The surface this nanobody covers on the DUF2390 domain-containing protein from Saccharospirillum is mostly helical. Leucines and aromatic side chains provide hydrophobic footing among acidic and basic residues, and a loop contributes an arginine.

Target sequence: MPETPVHTPTEKDRTTDLWSFALRCYSVEQTTLLGLQASARLHINDALFAAYARAHRVSVDAGRWQQVRTDRPRRLLLRVRRIRQRLQRSDPTRSRVLEWELDLERWDLARLASCLVGFDGDGGNNARMAAVLSEQCDLSADEVDGLLDRLLRSAQREPN

Starting nanobody: QLQLQESGPGLVKPSETLSLTCTVSGGSVLGDRQYWGWIRQPPGKGLEWIGDITIFYGPDYNPSLENRVTISVDTSKNQFSLKLSSVTAADTAVYYCARGNISNRSPGGFDVRGQGTLVTVSS

Modelled complex:
């Protein structure tokens, strides 16, 4: 029976790979992710990061992850996102704000990638990461766990 | 070089759903800075923006059409699509699929367009 190989990418590969993973998840689960961000205060990048760690069996530095979730770059991203969300499509400023938001999203995921530290062979991080995400939003740990499985499955499909 | 090709039925009966697909070649529909959109030109009239979609931010639709329109992306086929429900003769037009970049998303911001396909709504 074939198995998907487990690998730990290099640091630069991890950042690029997490960004590609995020794109694949969004391409399949866009409505779900944007809906949960709006209705349940889901932090989408944290969910994508957790799903990535689960999919690749990589351990997470919990202290550094806590730092990323609360630091000044993350707070700036969230502020820029709120500004973009209030602008009408016809507003010429909206395009510029979208550019800034996208750059900050890339930076946010790069900082999250730096939290990936080793191999998690038996999945010991999975329940802990779901619990952390559940504390930050209006989803239960079981709901987060289901979402993470849904995301990793969506990202494992190859584009044709 | 990126190319876009519309496909779908050229004749649709009133009250039914118009369904078109745009096949993307020479590039990927899976991108972080692109808008994938639809515009149309009714006979004797100017171009009308129908809507577009981005991977990270979802769809935006022309308010006059938003209750009847759905735009979606199929990354496995490298395609995006338009569904317009409850059509009438007023929906007869040449339909174009198009790409734009969020950096240049101003009015007229699409930078690649398909050749267009005529869709006639008739009994």
């Amino acid at each position: 029976m074939p198995e998907t190989p487990v690998h730990t990418p290099t640091e630069k590969d991890r950042t690029t790979d997490l960004w590609s993973f995020a794109l694949r998840c969004y391409s399949v689960e866009q409505t779900t992710l944007l809906g949960l961000q709006a209705s349940a205060r889901l932090h989408i990048n944290d969910a994508l990061f957790a799903a990535y760690a689960r999919a690749h069996r990589v351990s997470v530095d919990a202290g550094r992850w806590q730092q990323v979730r609360t630091d000044r770059p993350r707070r700036l991203l969230l502020r820029v996102r709120r500004i973009r969300q209030r602008l009408q499509r016809s507003d010429p400023t909206r395009s510029r704000v979208l550019e800034w938001e996208l750059d900050l999203e890339r930076w946010d995921l790069a900082r999250l990638a730096s939290c990936l530290v080793g191999f998690d062979g038996d999945g010991g991080n999975n329940a802990r990461m779901a619990a952390v995400l559940s504390e930050q939003c209006d989803l239960s740990a079981d709901e987060v766990d289901g979402l993470l499985d849904r995301l990793l499955r969506s990202a494992q499909r190859e584009p044709n | 070089q990126l190319q876009l090709q519309e496909s779908g039925p050229g004749l649709v009966k009133p009250s039914e759903t118009l369904s078109l697909t745009c096949t993307v070649s020479g590039g990927s529909v899976l991108g972080d800075r692109q808008y994938w959109g639809w515009i149309r030109q009714p006979p004797g009239k100017g171009l009308e923006w129908i809507g577009d979609i981005t991977i990270f931010y979802g769809p935006d639709y022309n308010p006059s059409l938003e209750n009847r329109v759905t735009i979606s992306v199929d990354t496995s086929k490298n395609q995006f699509s338009l569904k317009l429900s409850s059509v009438t003769a007023a929906d007869t037009a040449v339909y174009y699929c198009a790409r734009g970049n969020i950096s240049n998303r101003s009015p007229g911001g699409f930078d690649v367009r398909g050749q267009g396909t005529l869709v006639t709504v008739s009994s």

Numbering is sequential along each chain and follows no antibody scheme. All structures and binding outcomes here are computational predictions, not measurements.

## Step 1: Position 32

Asp32→Trp, in CDR1, lowers predicted affinity relative to the start. The aspartate lies against the target's Trp19 and Leu102 and forms a salt bridge with its Arg106. A bulky, neutral indole cannot keep that bridge, a likely cost, though the mutant's placement is uncertain.

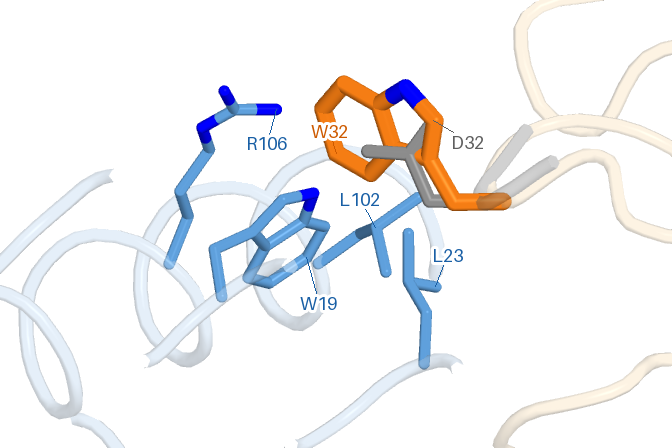
Asp32→Trp, with the old side chain gray, the new one orange, and target Trp19, Leu23, Leu102 and Arg106 blue. These views use one predicted model apiece and draw its polar contacts as dashes; the description keeps to bonds found in a majority of the models.

## Step 2: Position 33

Arg33→Met, next door, is predicted to bind far worse. The arginine rests on target Leu102 and pairs with target Asp103. Methionine cannot be placed reliably, but it offers a long chain without charge, which suggests that the polar tip matters.

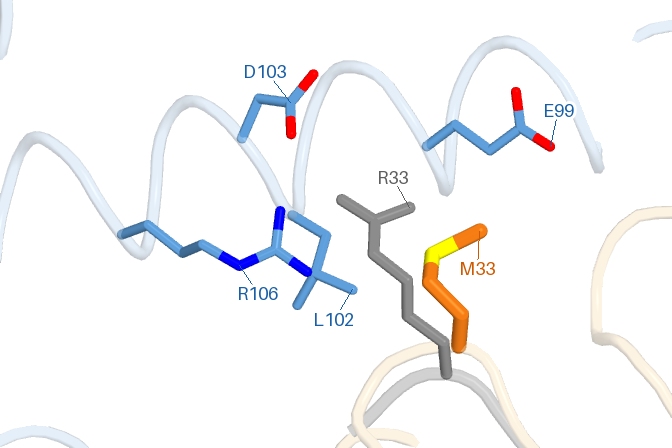
Arg33→Met beside target Glu99, Leu102, Asp103 and Arg106.

## Step 3: Positions 33, 57 and 103

Arg33→Tyr + Tyr57→Ile + Ser103→Arg, one mutation in each CDR, scores below the start. Tyr33 trades the salt bridge to target Asp103 for a hydrogen bond, while Arg103 pairs with target Glu99 and Asp103. Ile57 keeps the tyrosine's contacts with target Arg84, Leu98 and Glu101 and adds Leu102. Losing Arg33 may outweigh these additions, but the effects cannot be separated.

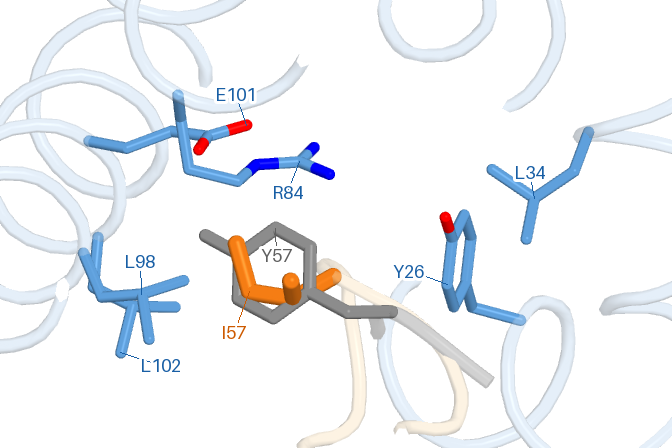
Tyr57→Ile among target Arg84, Leu98, Glu101 and Leu102.

## Step 4: Positions 33, 55 and 105

Arg33→His + Ile55→Tyr + Arg105→Trp is strongly disfavored by the calculation. Besides removing Arg33, it enlarges Ile55, which fits against target Tyr26 and Ser27, and replaces a positive charge near target Arg89 and Arg94. With no trustworthy geometry for the new residues, none can be singled out.

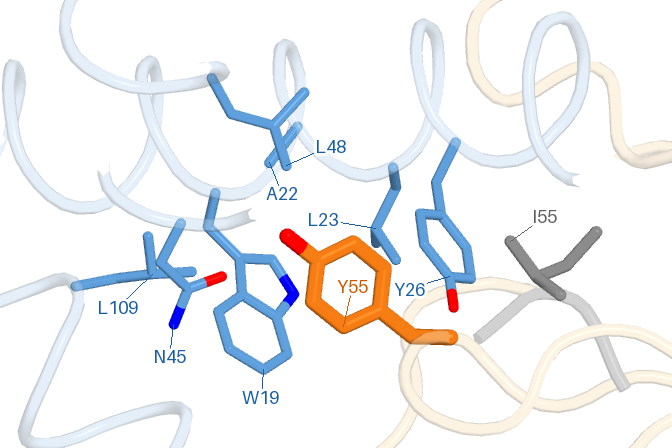
Ile55→Tyr with target Trp19, Ala22, Leu23 and Tyr26.

## Step 5: Position 105

Arg105→Phe, in CDR3, leaves predicted affinity about level, and the start remains the current lead. The like charge near target Arg89 and Arg94 disappears. Phe105 lies against target Arg89, Ser95 and Leu98, with backbone hydrogen bonds to Arg89 and Ser95. The chemistry looks attractive, and the contacts do not explain why it yields no gain.

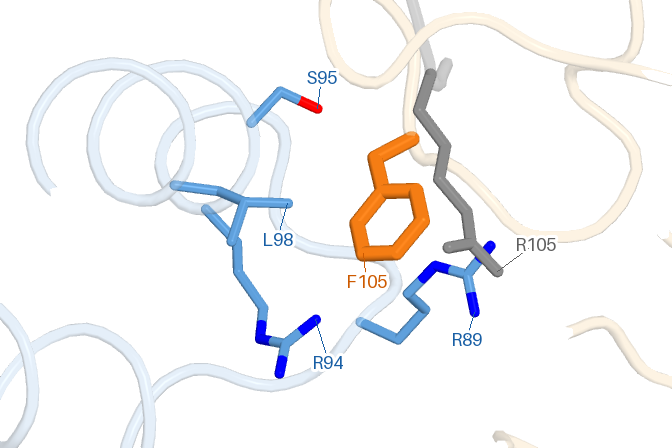
Arg105→Phe near target Arg89, Arg94, Ser95 and Leu98.

## Step 6: Position 33

With Arg33→Lys, predicted affinity decreases. The lysine's position is uncertain, so pairing with target Asp103 cannot be confirmed. Since the loss is smaller than with methionine, positive charge probably helps, while arginine's reach and flat guanidinium group may supply something more.

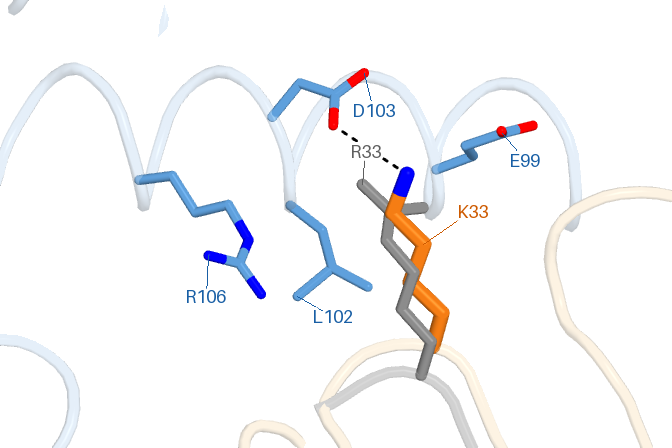
Arg33→Lys with target Glu99, Leu102, Asp103 and Arg106.

## Step 7: Position 105

Arg105→Met scores on a par with the start and is not kept. Like phenylalanine, it removes the charge, meets target Arg89 and makes backbone hydrogen bonds to Arg89 and Ser95, though it lacks the Leu98 contact. Relieving repulsion here is apparently not enough.

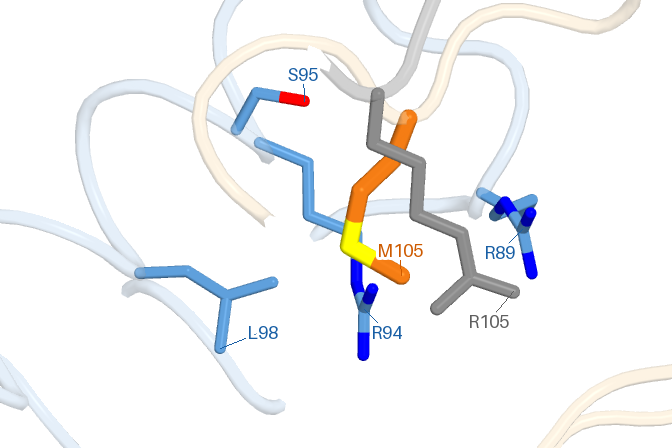
Arg105→Met beside target Arg89, Arg94, Ser95 and Leu98.

## Step 8: Position 57

Tyr57→Arg, in CDR2, is predicted to bind about as well as the start, so tyrosine stays. Arginine preserves the packing against target Arg84, Leu98 and Glu101 and forms salt bridges with Glu101 and Glu105. It also approaches target Arg81 and Arg84, so attraction and repulsion may cancel.

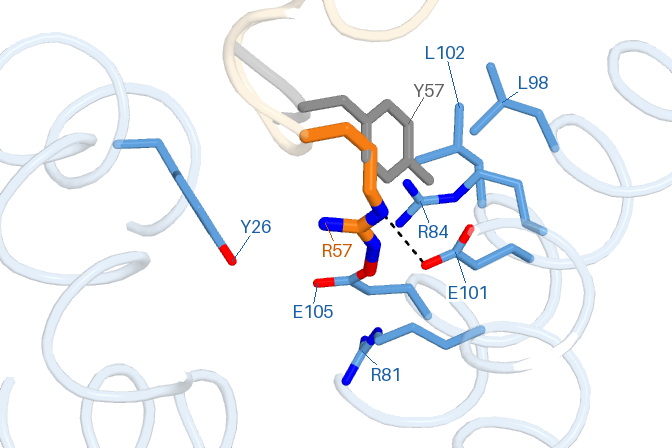
Tyr57→Arg among target Arg81, Arg84, Leu98, Glu101 and Glu105.

## Step 9: Position 105

Arg105→Tyr increases predicted affinity and becomes the current lead. In place of a charge facing target arginines, a ring now lies against target Arg89, Ser95 and Leu98, with backbone hydrogen bonds to Arg89 and Ser95. The binder's Pro107 also settles against Arg89. Phenylalanine makes these same contacts, so they do not explain tyrosine's advantage; perhaps the hydroxyl better suits the polar surroundings.

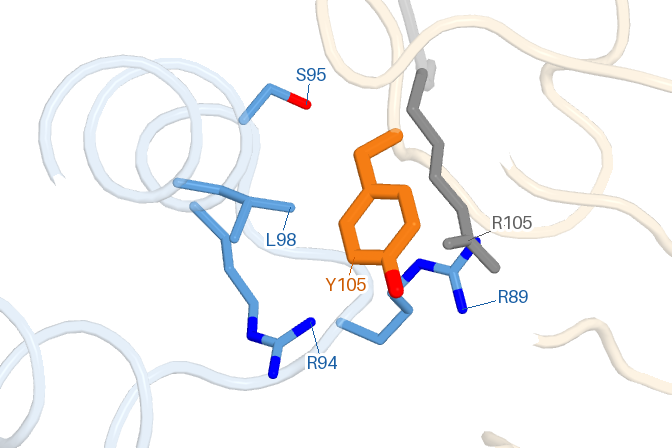
Arg105→Tyr with target Arg89, Arg94, Ser95 and Leu98.

## Step 10: Position 35

Tyr35→Gly, in CDR1, scores below the new lead. The tyrosine only grazes target Arg89, and glycine makes no lasting contact. Yet the binder's Tyr105 loses its backbone hydrogen bond to Arg89 and its packing against target Leu98, suggesting that Tyr35 helps support CDR3.

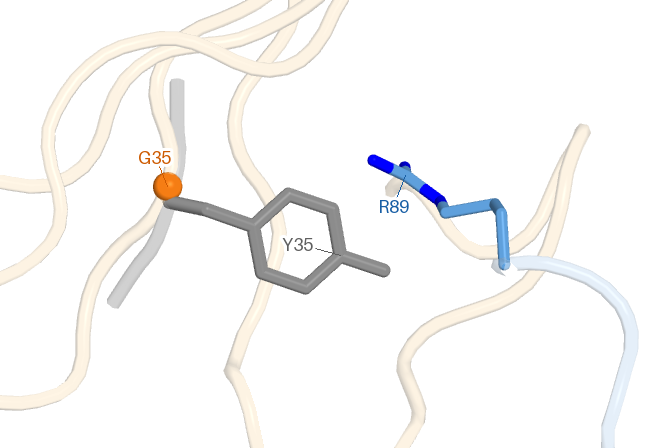
Tyr35→Gly near target Arg89.

## Step 11: Positions 33, 57 and 102

Predicted affinity is much lower with Arg33→Ser + Tyr57→Leu + Ile102→Leu. Serine cannot form the salt bridge to target Asp103, and the other mutations reshape side chains that cover target Leu98 and Leu102. The resulting model is too uncertain to apportion the loss.

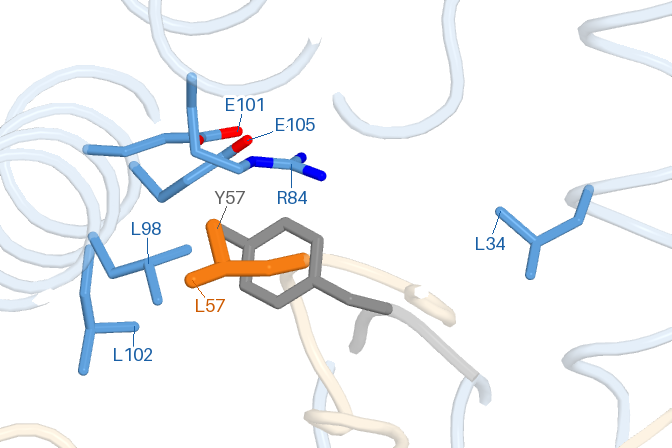
Tyr57→Leu among target Arg84, Leu98, Glu101 and Leu102.

## Step 12: Position 60

Asp60→Glu, in CDR2, is favored by the calculation and joins Tyr105 in the current lead. Aspartate pairs with target Arg89 alone, whereas glutamate also bridges to target Arg94. The extra methylene plausibly gives the carboxylate the reach to engage more of this basic patch.

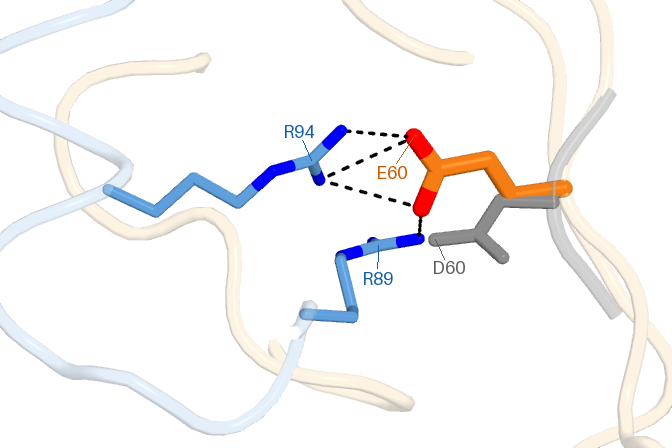
Asp60→Glu with target Arg89 and Arg94.

## Step 13: Position 106

Ser106→Gln, in CDR3, decreases predicted affinity sharply. Serine merely brushes target Arg89, and glutamine finds no stable partner. Meanwhile Arg89 loses its salt bridge with the binder's Asp52, along with its packing and backbone hydrogen bond with Tyr105. The larger side chain seems to disturb the whole arrangement around that arginine.

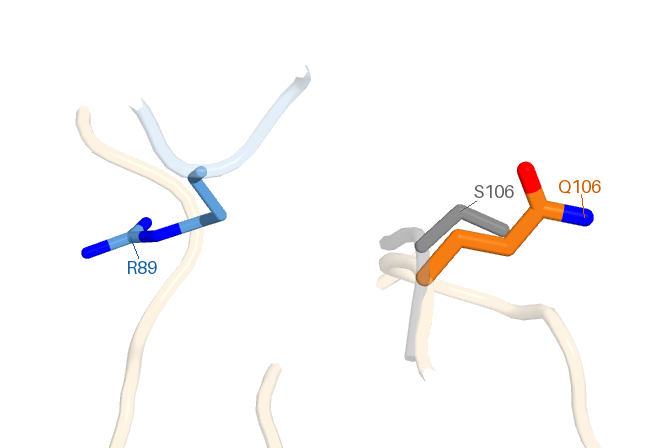
Ser106→Gln beside target Arg89.

## Step 14: Positions 35, 52 and 58

Tyr35→Phe + Asp52→Tyr + Gly58→Asn is predicted to bind worse than the current lead. Positions 35 and 58 have little target contact before or after. Tyr52 only skims target Arg89, where aspartate forms a salt bridge, and the binder's Tyr105 also loses hold of Arg89. The missing carboxylate is a reasonable suspect, though it is not tested alone.

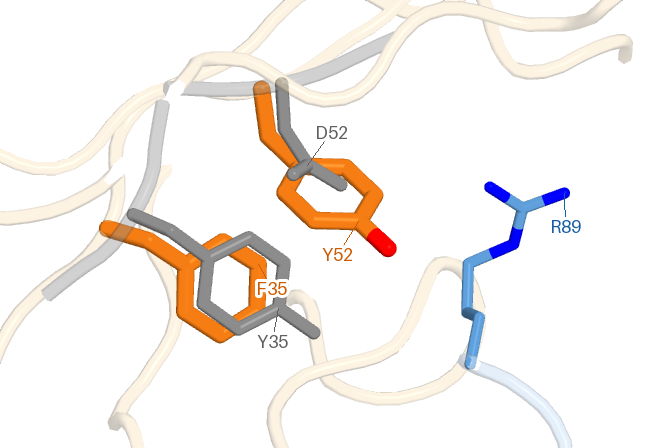
Asp52→Tyr and Tyr35→Phe with target Arg89.

## Step 15: Positions 31, 56 and 104

Gly31→Ser + Phe56→Leu + Asn104→Asp scores above the current lead, and all three are carried forward. Leu56 keeps the phenylalanine's contacts with target Trp19, Leu23 and Tyr26 but gives up Leu102, while the binder's Ile55 gains packing against target Ser27. Positions 31 and 104 remain peripheral. These contacts offer no clear explanation, and the credit belongs to the set.

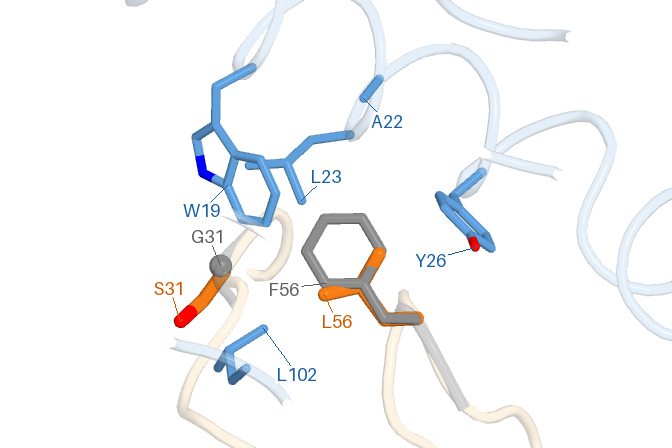
Phe56→Leu and Gly31→Ser near target Trp19, Leu23, Tyr26 and Leu102.

## Step 16: Position 56

Leu56→Ile makes no appreciable difference to predicted affinity, and leucine stays. Both isomers sit against target Trp19, Leu23 and Tyr26, so this hydrophobic patch appears to accept either branching pattern.

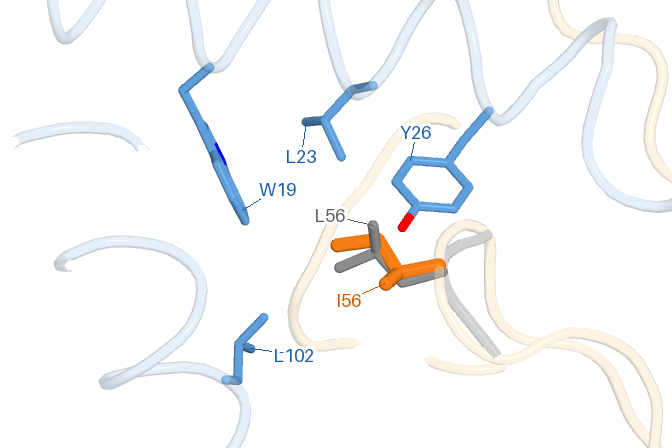
Leu56→Ile with target Trp19, Leu23, Tyr26 and Leu102.

## Step 17: Positions 55, 56 and 57

Ile55→Leu + Leu56→Phe + Tyr57→Glu scores far below the current lead. Leu55 and Phe56 retain and extend the hydrophobic contacts. Glu57 forms salt bridges with target Arg84 and Arg94 but abandons Glu101. The binder's Glu60 loses Arg94, and Tyr105 loses its backbone hydrogen bond to target Arg89. The new carboxylate may compete with Glu60, although any of the mutations could contribute.

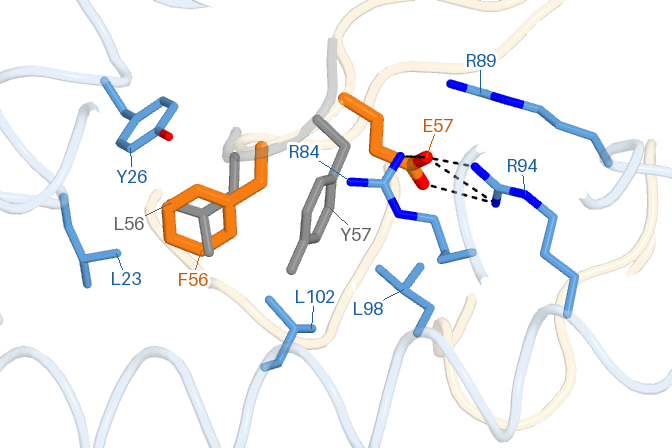
Tyr57→Glu and Leu56→Phe among target Leu23, Tyr26, Arg84, Arg94 and Leu98.

## Step 18: Position 102

Ile102→Gln, in CDR3, is heavily disfavored by the calculation. The isoleucine covers target Leu98, Glu99 and Leu102 and makes a backbone hydrogen bond to Ser95. Glutamine keeps only glancing contacts, and the binder's Tyr105 loses its packing against Ser95 and Leu98. A polar amide is probably a poor match for this leucine-lined helix face.

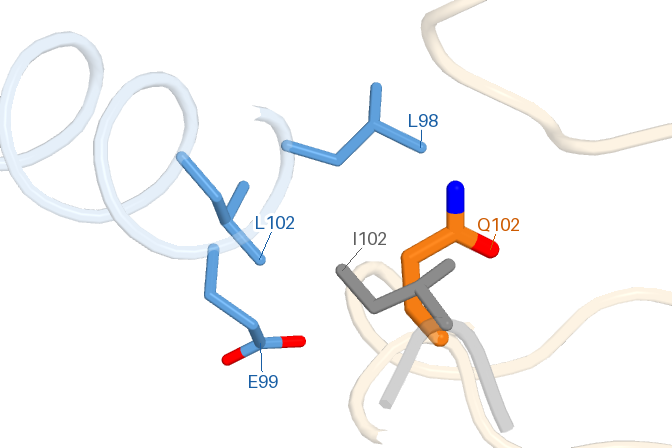
Ile102→Gln beside target Leu98, Glu99 and Leu102.

## The final design

The best design is the lead from step 15, predicted to bind far better than the start. It carries Gly31→Ser + Phe56→Leu + Asp60→Glu + Asn104→Asp + Arg105→Tyr.

Final nanobody: QLQLQESGPGLVKPSETLSLTCTVSGGSVLSDRQYWGWIRQPPGKGLEWIGDITILYGPEYNPSLENRVTISVDTSKNQFSLKLSSVTAADTAVYYCARGNISDYSPGGFDVRGQGTLVTVSS

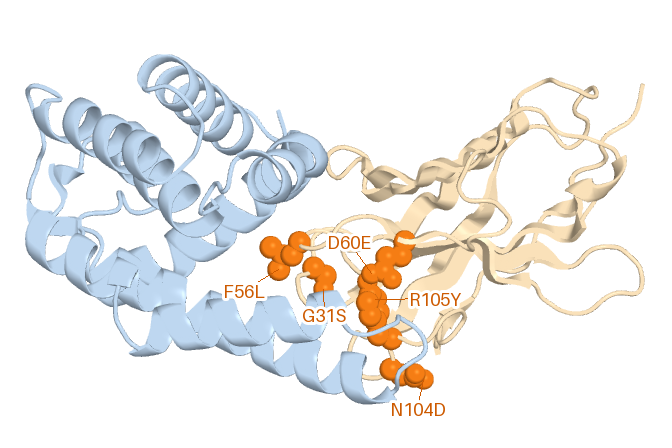
The final complex, with the target pale blue, the binder pale orange, and side chains that differ from the start as orange spheres.

## What this target wants

Around target Arg89 and Arg94, the predictions favor acidic partners and a tyrosine: Asp52, the longer glutamate at binder position 60, and Tyr105, where phenylalanine and methionine bring no gain over arginine. The binder's Tyr35 and Ser106 seem to support this arrangement despite minimal target contact.

Along the helices, they favor hydrophobic cover, with binder Ile102 over target Leu98 and Leu102, and leucine or isoleucine at 56 against target Trp19, Leu23 and Tyr26. Binder Ile55 and Tyr57 extend that cover, and arginine is tolerated at 57. In CDR1 they favor matched charges, with Asp32 facing target Arg106 and Arg33 facing target Asp103.

The calculations argue against replacing Arg33, even with lysine, and against tryptophan at 32, glycine at 35, or glutamine at binder positions 102 and 106. Extra contacts alone are an unreliable guide, particularly when they come at the expense of those around target Arg89.